Mutating a nanobody against an ArsR family transcriptional regulator

Target, an ArsR family transcriptional regulator from Bacteria candidate phyla: MLNEVKQLMQSNPHCKVLLNAILGTPYIERQALVKKVGLPAENFEALLKSLEERLIVLELASQAEHSVESRVPKKIYVINPEMEQDIRGILGKS

Starting nanobody, numbered sequentially along the chain: DVQLVESGGGLVQPGGSLRLSCAASESSIANYDMAWYRQGPGEQRELVAVIRTGGNAFYADSVKGRFTISRDNAKNMVYLLMSNLRPEDTAVYYCNRLGGSPWGQGTQVTVSS

Computed backbone of the complex, before any changes:
């Protein structure tokens, strides 16, 4: 059900920006997403967490699977593939 | 259309390992990001791992460090090596292009003592 996403988009103008940023750059790294959305860290975290809890946005970890000492795994984001067309429809994307 | 057949599932004990295979036919997978998904009893299907056309892999936190996705474009195959399996990994596992449809029948993985 996508009604909660529609309501969130109406109540938080940055929701549309965040979803469009991920759709436009699948696998976007967290730091790049933060910069594109332009929210203070606490507000960004709350918005992203809300979308993750609804399975709209999925967080994945990049390479460096077993070696903490060599690299910190990068967090990247995609729109849930099962919902992508519905999300694009809500956003009015062509 | 790409046709995908999942195999390699089975019953294993906690801590065990399995290697799932995804055989693609009708079309090459070389130009697609490929993914494994799973669906547990009463749960929504969830994305588990993705391997991009260039070979970069990404994982859900729940399986990071335990699962490894790989691809062999020449054989039109995708694999999921699962290690240190837990009861929570019990699910039907599906292979697909990222964002693709339709779904195959999947392969059942059951982790139980």
């Amino acid at each position: 059900m996508l009604n909660e996403v529609k309501q969130l988009m109406q109540s938080n103008p940055h929701c549309k920006v965040l979803l469009n940023a991920i759709l436009g750059t699948p696998y976007i790294e967290r730091q790049a997403l933060v910069k594109k959305v332009g929210l203070p860290a606490e507000n960004f975290e709350a918005l992203l967490k809300s979308l993750e809890e609804r399975l709209i946005v999925l967080e994945l970890a990049s390479q460096a699977e077993h070696s903490v000492e060599s690299r910190v795994p990068k967090k990247i984001y995609v729109i849930n593939p099962e919902m992508e067309q519905d999300i694009r429809g809500i956003l009015g994307k062509s | 259309d790409v046709q995908l057949v999942e195999s390699g599932g089975g019953l294993v004990q906690p801590g065990g390992s399995l290697r799932l295979s995804c055989a693609a036919s009708e079309s090459s997978i070389a130009n697609y990001d490929m993914a494994w998904y799973r669906q547990g009893p009463g749960e929504q299907r969830e994305l588990v791992a993705v391997i991009r056309t260039g070979g970069n892999a990404f994982y859900a936190d729940s399986v990071k460090g335990r699962f490894t996705i790989s691809r062999d474009n020449a054989k039109n195959m995708v694999y999921l090596l699962m290690s240190n399996l837990r009861p929570e990994d019990t699910a039907v596992y599906y292979c697909n292009r990222l964002g693709g449809s339709p779904w195959g029948q999947g392969t059942q993985v059951t982790v139980s003592s």

All structures and binding outcomes here were predicted by computation, and none was measured in an assay.

The first mutant, p.Val50Leu/p.Phe58Thr in CDR2, was predicted to be strongly deleterious relative to the starting nanobody. Both original side chains lay against target Tyr27, and Phe58 also covered target Leu60, Ala61, Ser62 and Ile76. No reliable binding pose remained, plausibly because a small polar threonine could not cover that largely hydrophobic patch.

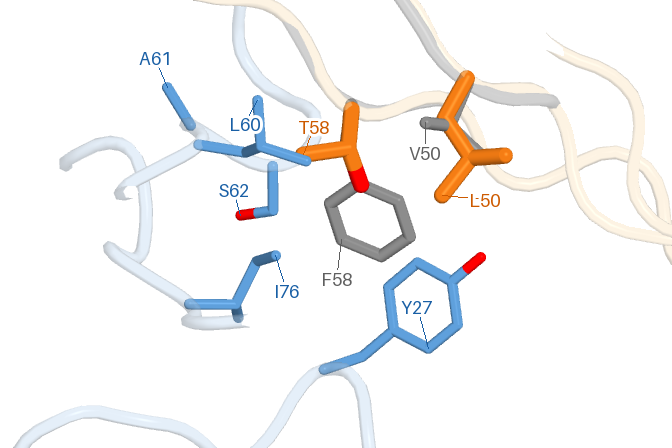
The p.Val50Leu/p.Phe58Thr mutant is overlaid on the earlier pose, with old side chains gray, new ones orange and target residues, including Tyr27 and Leu60, blue. These views use one predicted model apiece and draw its polar contacts as dashes; some don't hold up in repeat predictions, and the text doesn't count them.

Next, p.Ala57Ile/p.Phe58Leu was computed to be highly unfavorable. Binder Ala57 had only grazed target Ala61, Ser62 and Gln63. Adding branched bulk there while removing the neighboring aromatic ring may have spoiled the fit, and the complex became uncertain.

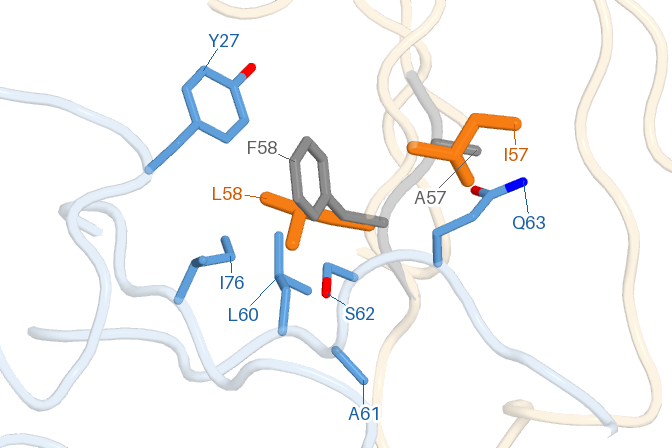
The p.Ala57Ile/p.Phe58Leu mutant is overlaid on the earlier pose near target Leu60, Ala61 and Gln63.

The p.Arg52Lys/p.Phe58Trp mutant was predicted to be severely deleterious. Binder Arg52, in CDR2, had rested on target Tyr27. Keeping a positive charge at 52 and an aromatic ring at 58 did not preserve a credible pose, suggesting that shape mattered too.

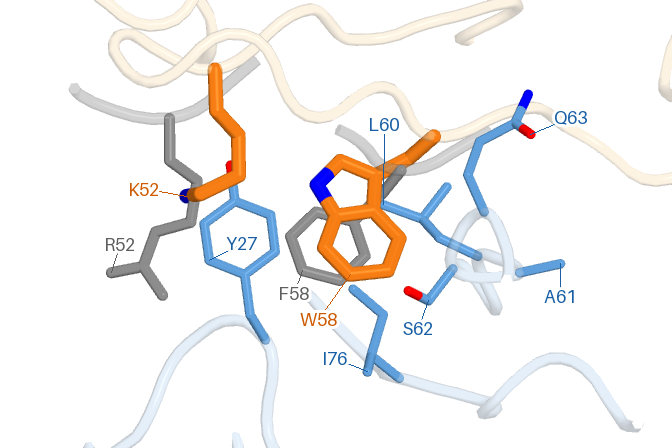
The p.Arg52Lys/p.Phe58Trp mutations appear with target Tyr27, Leu60 and Ile76.

Pairing CDR1 and CDR3 mutations in p.Asp33Glu/p.Gly99Ala was computed to be very unfavorable. Binder Asp33 had hydrogen-bonded to target Tyr27, while Gly99 just brushed target Pro81. Glutamate's extra methylene may have misplaced the hydrogen-bonding group, but no dependable structure emerged to check this.

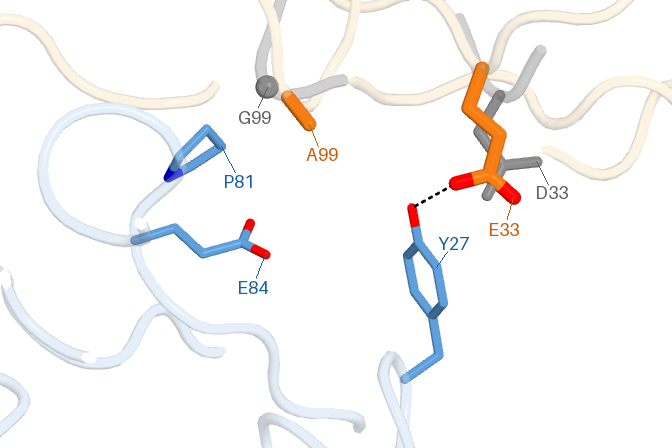
Target Tyr27, Pro81 and Glu84 are drawn around p.Asp33Glu/p.Gly99Ala.

The p.Asn31Gly/p.Arg52Asn combination was predicted to be deleterious. Binder Asn31, in CDR1, had made no lasting target contact. The mutant's placement was uncertain, and either a looser loop or a shorter reach from position 52 toward target Tyr27 could have contributed.

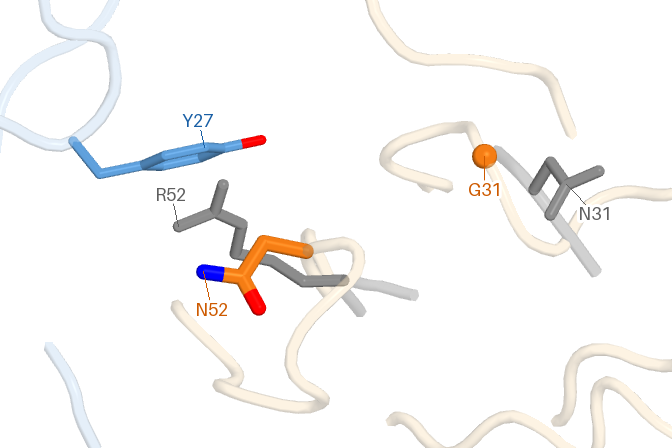
The p.Asn31Gly/p.Arg52Asn mutations are shown with target Tyr27.

With p.Val50His/p.Gly99Tyr, the change was computed to be strongly unfavorable. A polar ring replaced the valine against target Tyr27, and a large ring replaced the glycine near target Pro81. Without a trustworthy pose, their effects could not be separated.

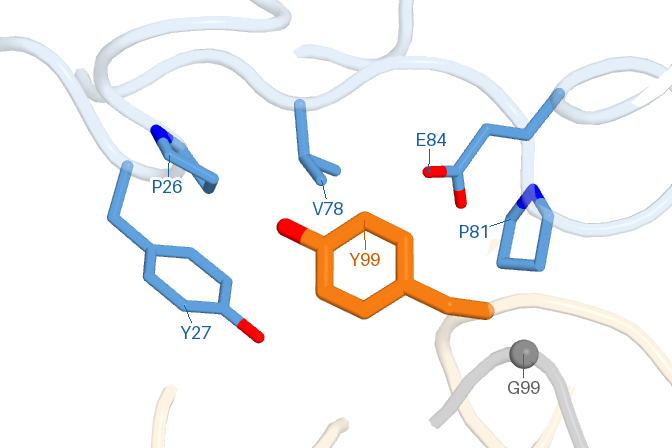
The p.Gly99Tyr mutation appears near target Val78, Pro81 and Glu84.

Then p.Arg52Glu/p.Leu98Gln was predicted to be highly deleterious. It reversed a charge beside target Tyr27 and put a polar amide where CDR3 Leu98 had leaned on target Pro81. Losing that nonpolar contact might explain why no clear binding mode survived.

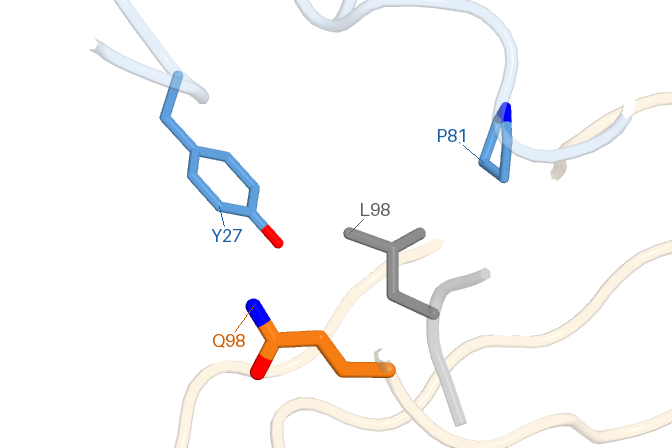
The p.Leu98Gln mutation is overlaid on the earlier pose beside target Tyr27 and Pro81.

The p.Phe58Tyr/p.Tyr59Thr mutant was predicted to be beneficial and became the current lead. Binder Tyr58 kept the phenylalanine's contacts, and Thr59 kept a backbone-to-backbone hydrogen bond with target Ala61, which needs no particular side chain. Target Gln63 gained a backbone hydrogen bond with binder Ala57 and packing from both Ala57 and framework Thr68. CDR2 seemed to have settled more closely along the target strand.

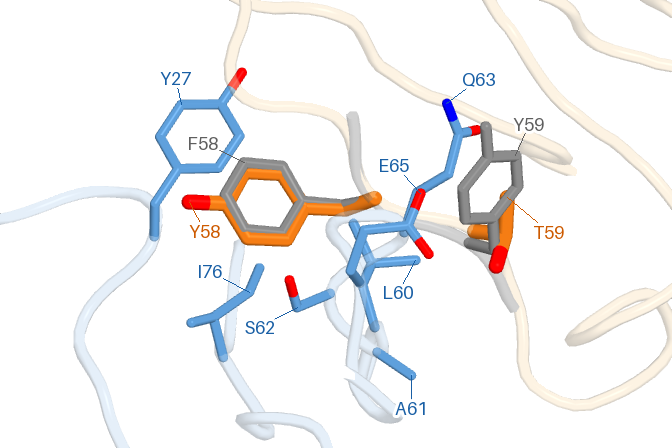
The p.Phe58Tyr/p.Tyr59Thr mutations are drawn with target Tyr27, Ala61 and Gln63.

Against this lead, p.Ala57His/p.Gly99Ile was computed to be very unfavorable. Histidine may have disturbed the new backbone pairing with target Gln63, or isoleucine may have fitted poorly near target Pro81. The model offered no firm pose to decide between them.

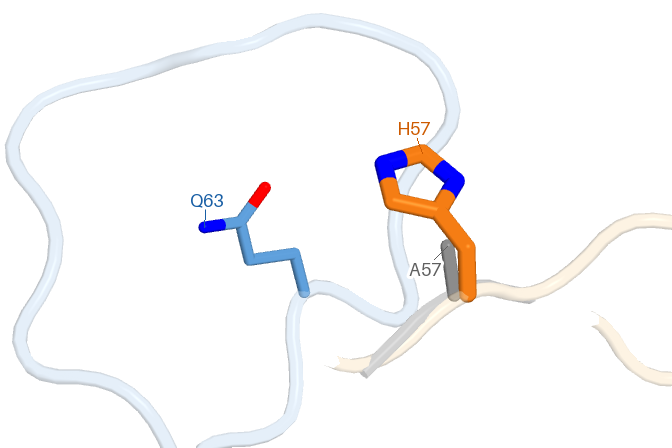
The p.Ala57His mutation is shown beside target Gln63.

The p.Arg52Phe/p.Gly99Leu pair was predicted to be severely deleterious. It introduced hydrophobic side chains at positions facing target Tyr27 and Pro81, yet the nanobody could no longer be placed reliably. Extra hydrophobic surface alone was apparently insufficient.

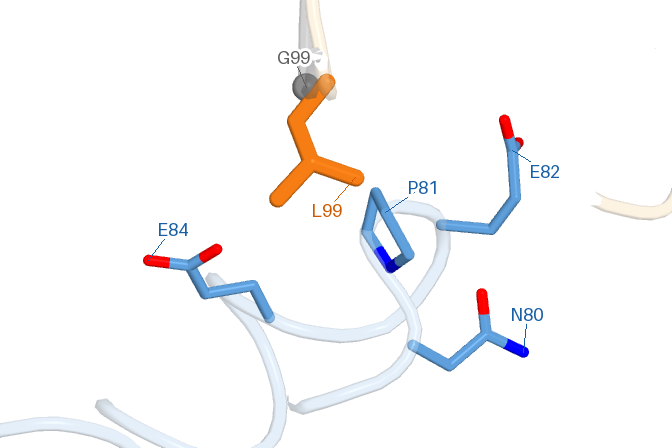
The p.Gly99Leu mutation is overlaid on the earlier pose near target Pro81 and Glu84.

For p.Ala30Ser/p.Tyr58Phe, the effect was predicted to be neutral, and the current lead stayed. CDR1 position 30 made no persistent target contact either way, and phenylalanine covered the same patch as tyrosine. The ring at 58 therefore seemed to matter more than its hydroxyl.

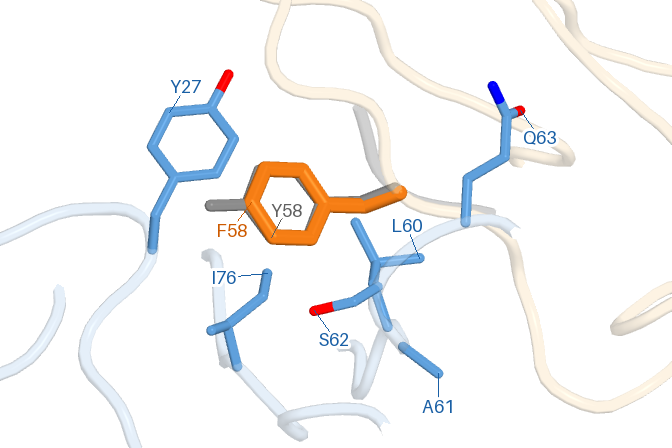
Target Tyr27, Leu60 and Ile76 are drawn around p.Tyr58Phe.

The p.Tyr58Thr/p.Leu98Phe mutant was computed to be highly unfavorable. It removed the ring spanning target Tyr27, Leu60 and Ile76 while enlarging the side chain on target Pro81. As with the earlier Thr58 mutant, no convincing complex formed, which cast suspicion on the missing ring.

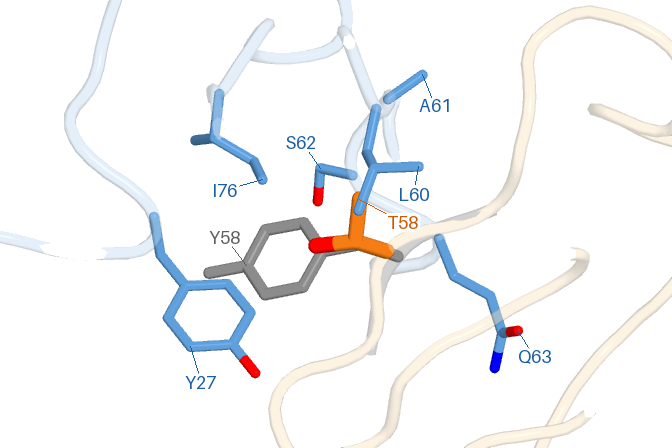
The p.Tyr58Thr mutation is overlaid on the earlier pose with target Tyr27, Leu60 and Ile76.

Next, p.Arg52Glu/p.Thr59Leu was computed to be favorable, and both mutations entered the current lead. Binder Glu52 still lay against target Tyr27, which Leu98 now reached too. Leu59 retained the backbone bond to target Ala61 and added packing on target Gln63, plausibly through its longer side chain. Neither mutation was isolated, but the tolerance of Glu52 here made Gln98 the likelier problem in the earlier pairing.

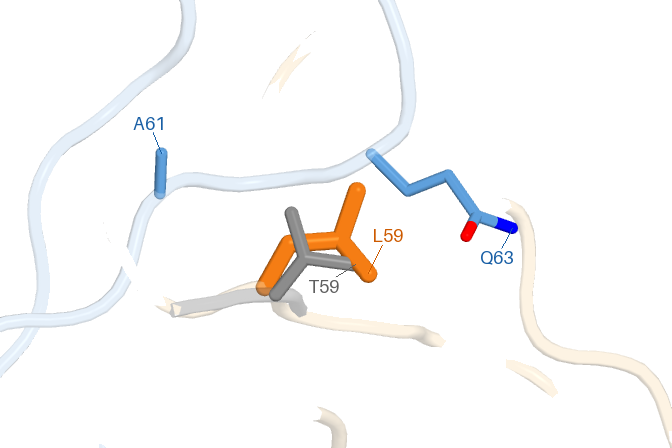
The p.Thr59Leu mutation appears with target Ala61 and Gln63.

On that background, p.Asp33Leu/p.Glu52Phe was predicted to be strongly deleterious. Both acidic residues had contacted target Tyr27, and leucine's side chain could not replace the Asp33 hydrogen bond. The pose became unreliable, consistent with that tyrosine needing a polar partner.

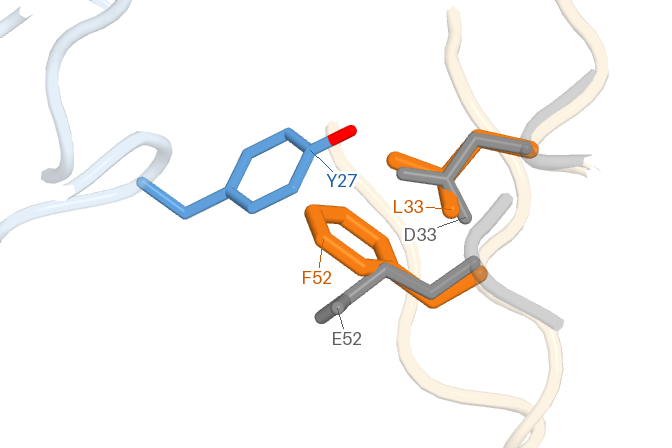
The p.Asp33Leu/p.Glu52Phe mutant is overlaid on the earlier pose around target Tyr27.

The CDR3 pair p.Leu98Phe/p.Gly99Tyr was predicted to be beneficial and was carried forward as the current lead. Phe98 held on to target Tyr27 and Pro81 and added Val78. Where glycine had offered almost nothing, Tyr99 packed against target Ile79, Pro81 and Glu84 and hydrogen-bonded to the Ile79 backbone. Binder framework Tyr37 also met target Pro81.

Aromatic faces suit proline rings, which may explain the gain. Both mutations had appeared in unfavorable mutants, so their partners then, His50 and Thr58, became the stronger suspects, although the background had also changed.

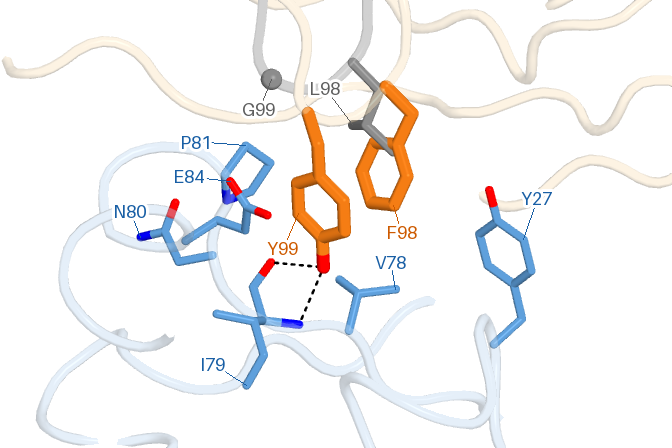
The p.Leu98Phe/p.Gly99Tyr mutations are shown with target Val78, Ile79, Pro81 and Glu84.

The p.Glu52Met/p.Tyr58His mutant was computed to be unfavorable. Met52 maintained contact with target Tyr27, but His58 reached only target Leu60 and Ile76, giving up Tyr27, Ala61 and Ser62. The smaller, more polar ring probably covered too little of the patch.

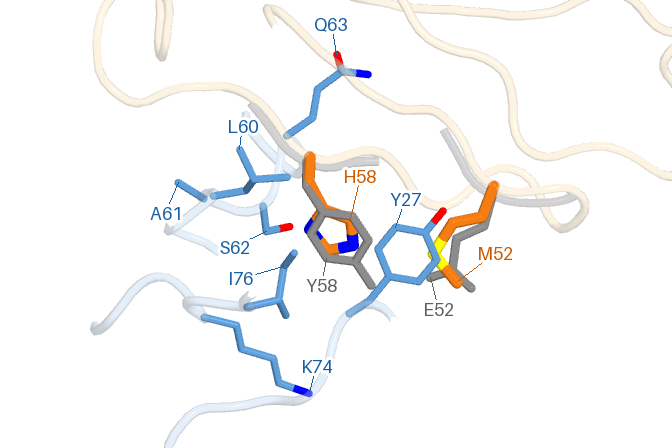
Target Tyr27, Leu60 and Ile76 appear with p.Glu52Met/p.Tyr58His.

Introducing p.Val50Tyr/p.Tyr99Phe was predicted to be severely deleterious. Tyrosine may have been too large for the valine's place against target Tyr27, while Phe99 lacked the hydroxyl that presumably bonded to target Ile79. No well-defined pose remained to distinguish these explanations.

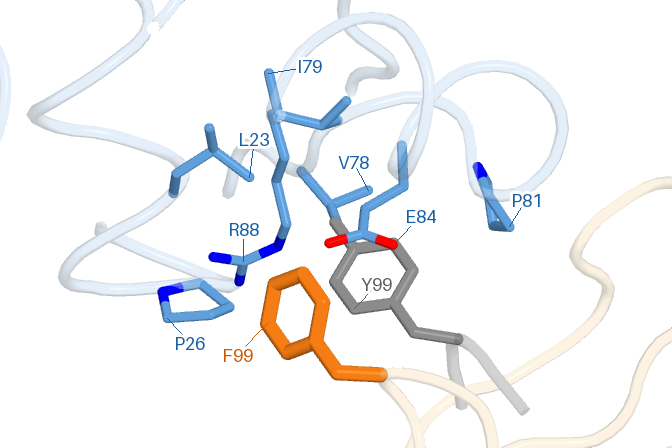
The p.Tyr99Phe mutation is drawn near target Ile79, Pro81 and Glu84.

Then p.Tyr58Ala/p.Phe98Gly was computed to be very unfavorable. Ala58 touched only target Leu60, Gly98 had no stable contact, and the nanobody shifted. Binder Asp33 lost its hydrogen bond to target Tyr27, while framework Leu47 and Lys64 came off target Pro81 and Ala61, respectively. A new hydrogen bond from Lys64 to the target Ser62 backbone and packing of Tyr99 on target Pro26 did not compensate. Together, the two rings appeared to hold the orientation.

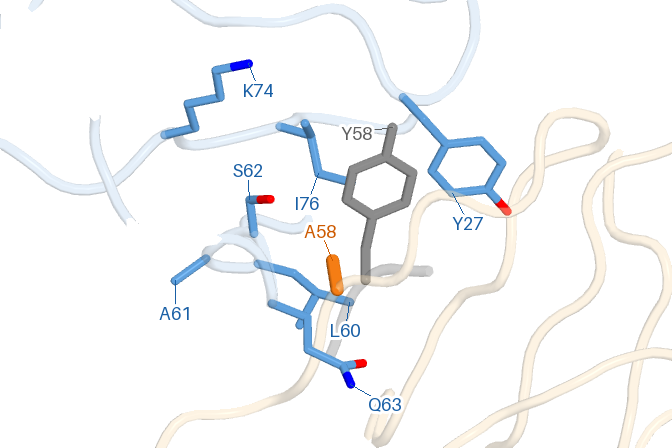
The p.Tyr58Ala mutation is shown with target Tyr27, Leu60 and Ile76.

The p.Val50Ile/p.Tyr99Trp mutant was predicted to be deleterious. Ile50 kept target Tyr27 and added Leu60. Trp99 stayed on target Pro81 and Glu84 but lost both the packing and the hydrogen bond with Ile79, and binder Leu47 left target Pro81. Those losses probably outweighed the added contact.

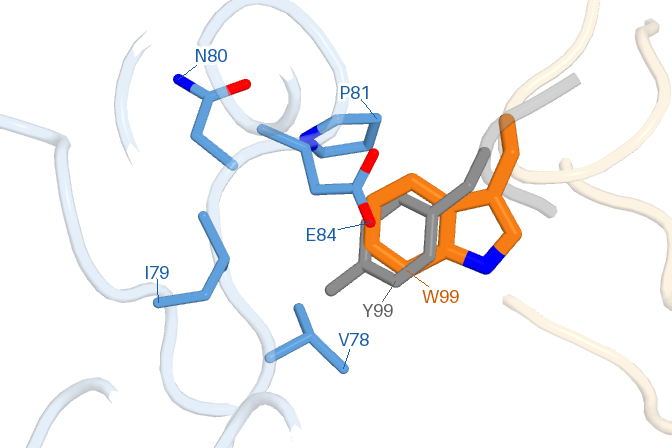
The p.Tyr99Trp mutation appears beside target Ile79, Pro81 and Glu84.

The best design overall carried p.Arg52Glu/p.Phe58Tyr/p.Tyr59Leu/p.Leu98Phe/p.Gly99Tyr. It was computed to be far more favorable than the start, with a confidently modelled interface.

Final nanobody: DVQLVESGGGLVQPGGSLRLSCAASESSIANYDMAWYRQGPGEQRELVAVIETGGNAYLADSVKGRFTISRDNAKNMVYLLMSNLRPEDTAVYYCNRFYGSPWGQGTQVTVSS

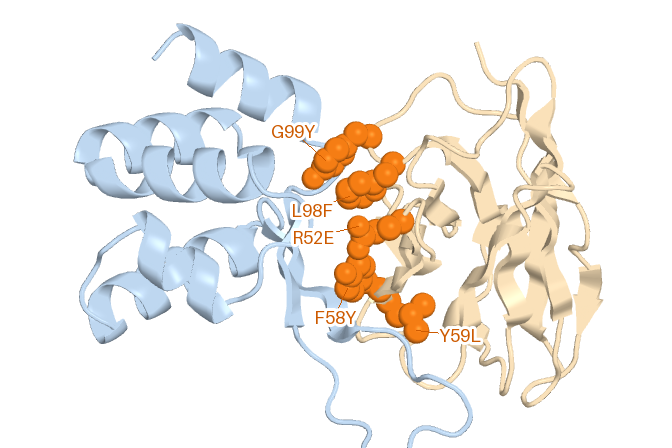
The whole final complex shows the target in pale blue, the nanobody in pale orange and the side chains that differ from the start as orange spheres.

For this target, the predictions favored a binder that surrounded target Tyr27 with a hydrogen-bonding Asp33, a compact Val50 and a flexible polar residue at 52, not necessarily a positive one. Binder position 58 was best served by phenylalanine or tyrosine over target Leu60 and Ile76, flanked by Ala57 and Leu59 pairing their backbones with target Gln63 and Ala61. In CDR3, they favored Phe98 and Tyr99 around target Pro81, with the tyrosine bonding to the target Ile79 backbone. The framework, never mutated, supplied Leu47 packing and salt bridges from Arg45 and Asp61 to target Glu82 and Lys75, respectively.

Because mutations came in pairs, the warnings are inferences. The predictions argued against replacing binder Asp33, adding bulk at 50 or 57, putting phenylalanine at 52, using smaller residues or tryptophan at 58, stripping the hydrophobic side chain from 98, or trading Tyr99 for another aromatic.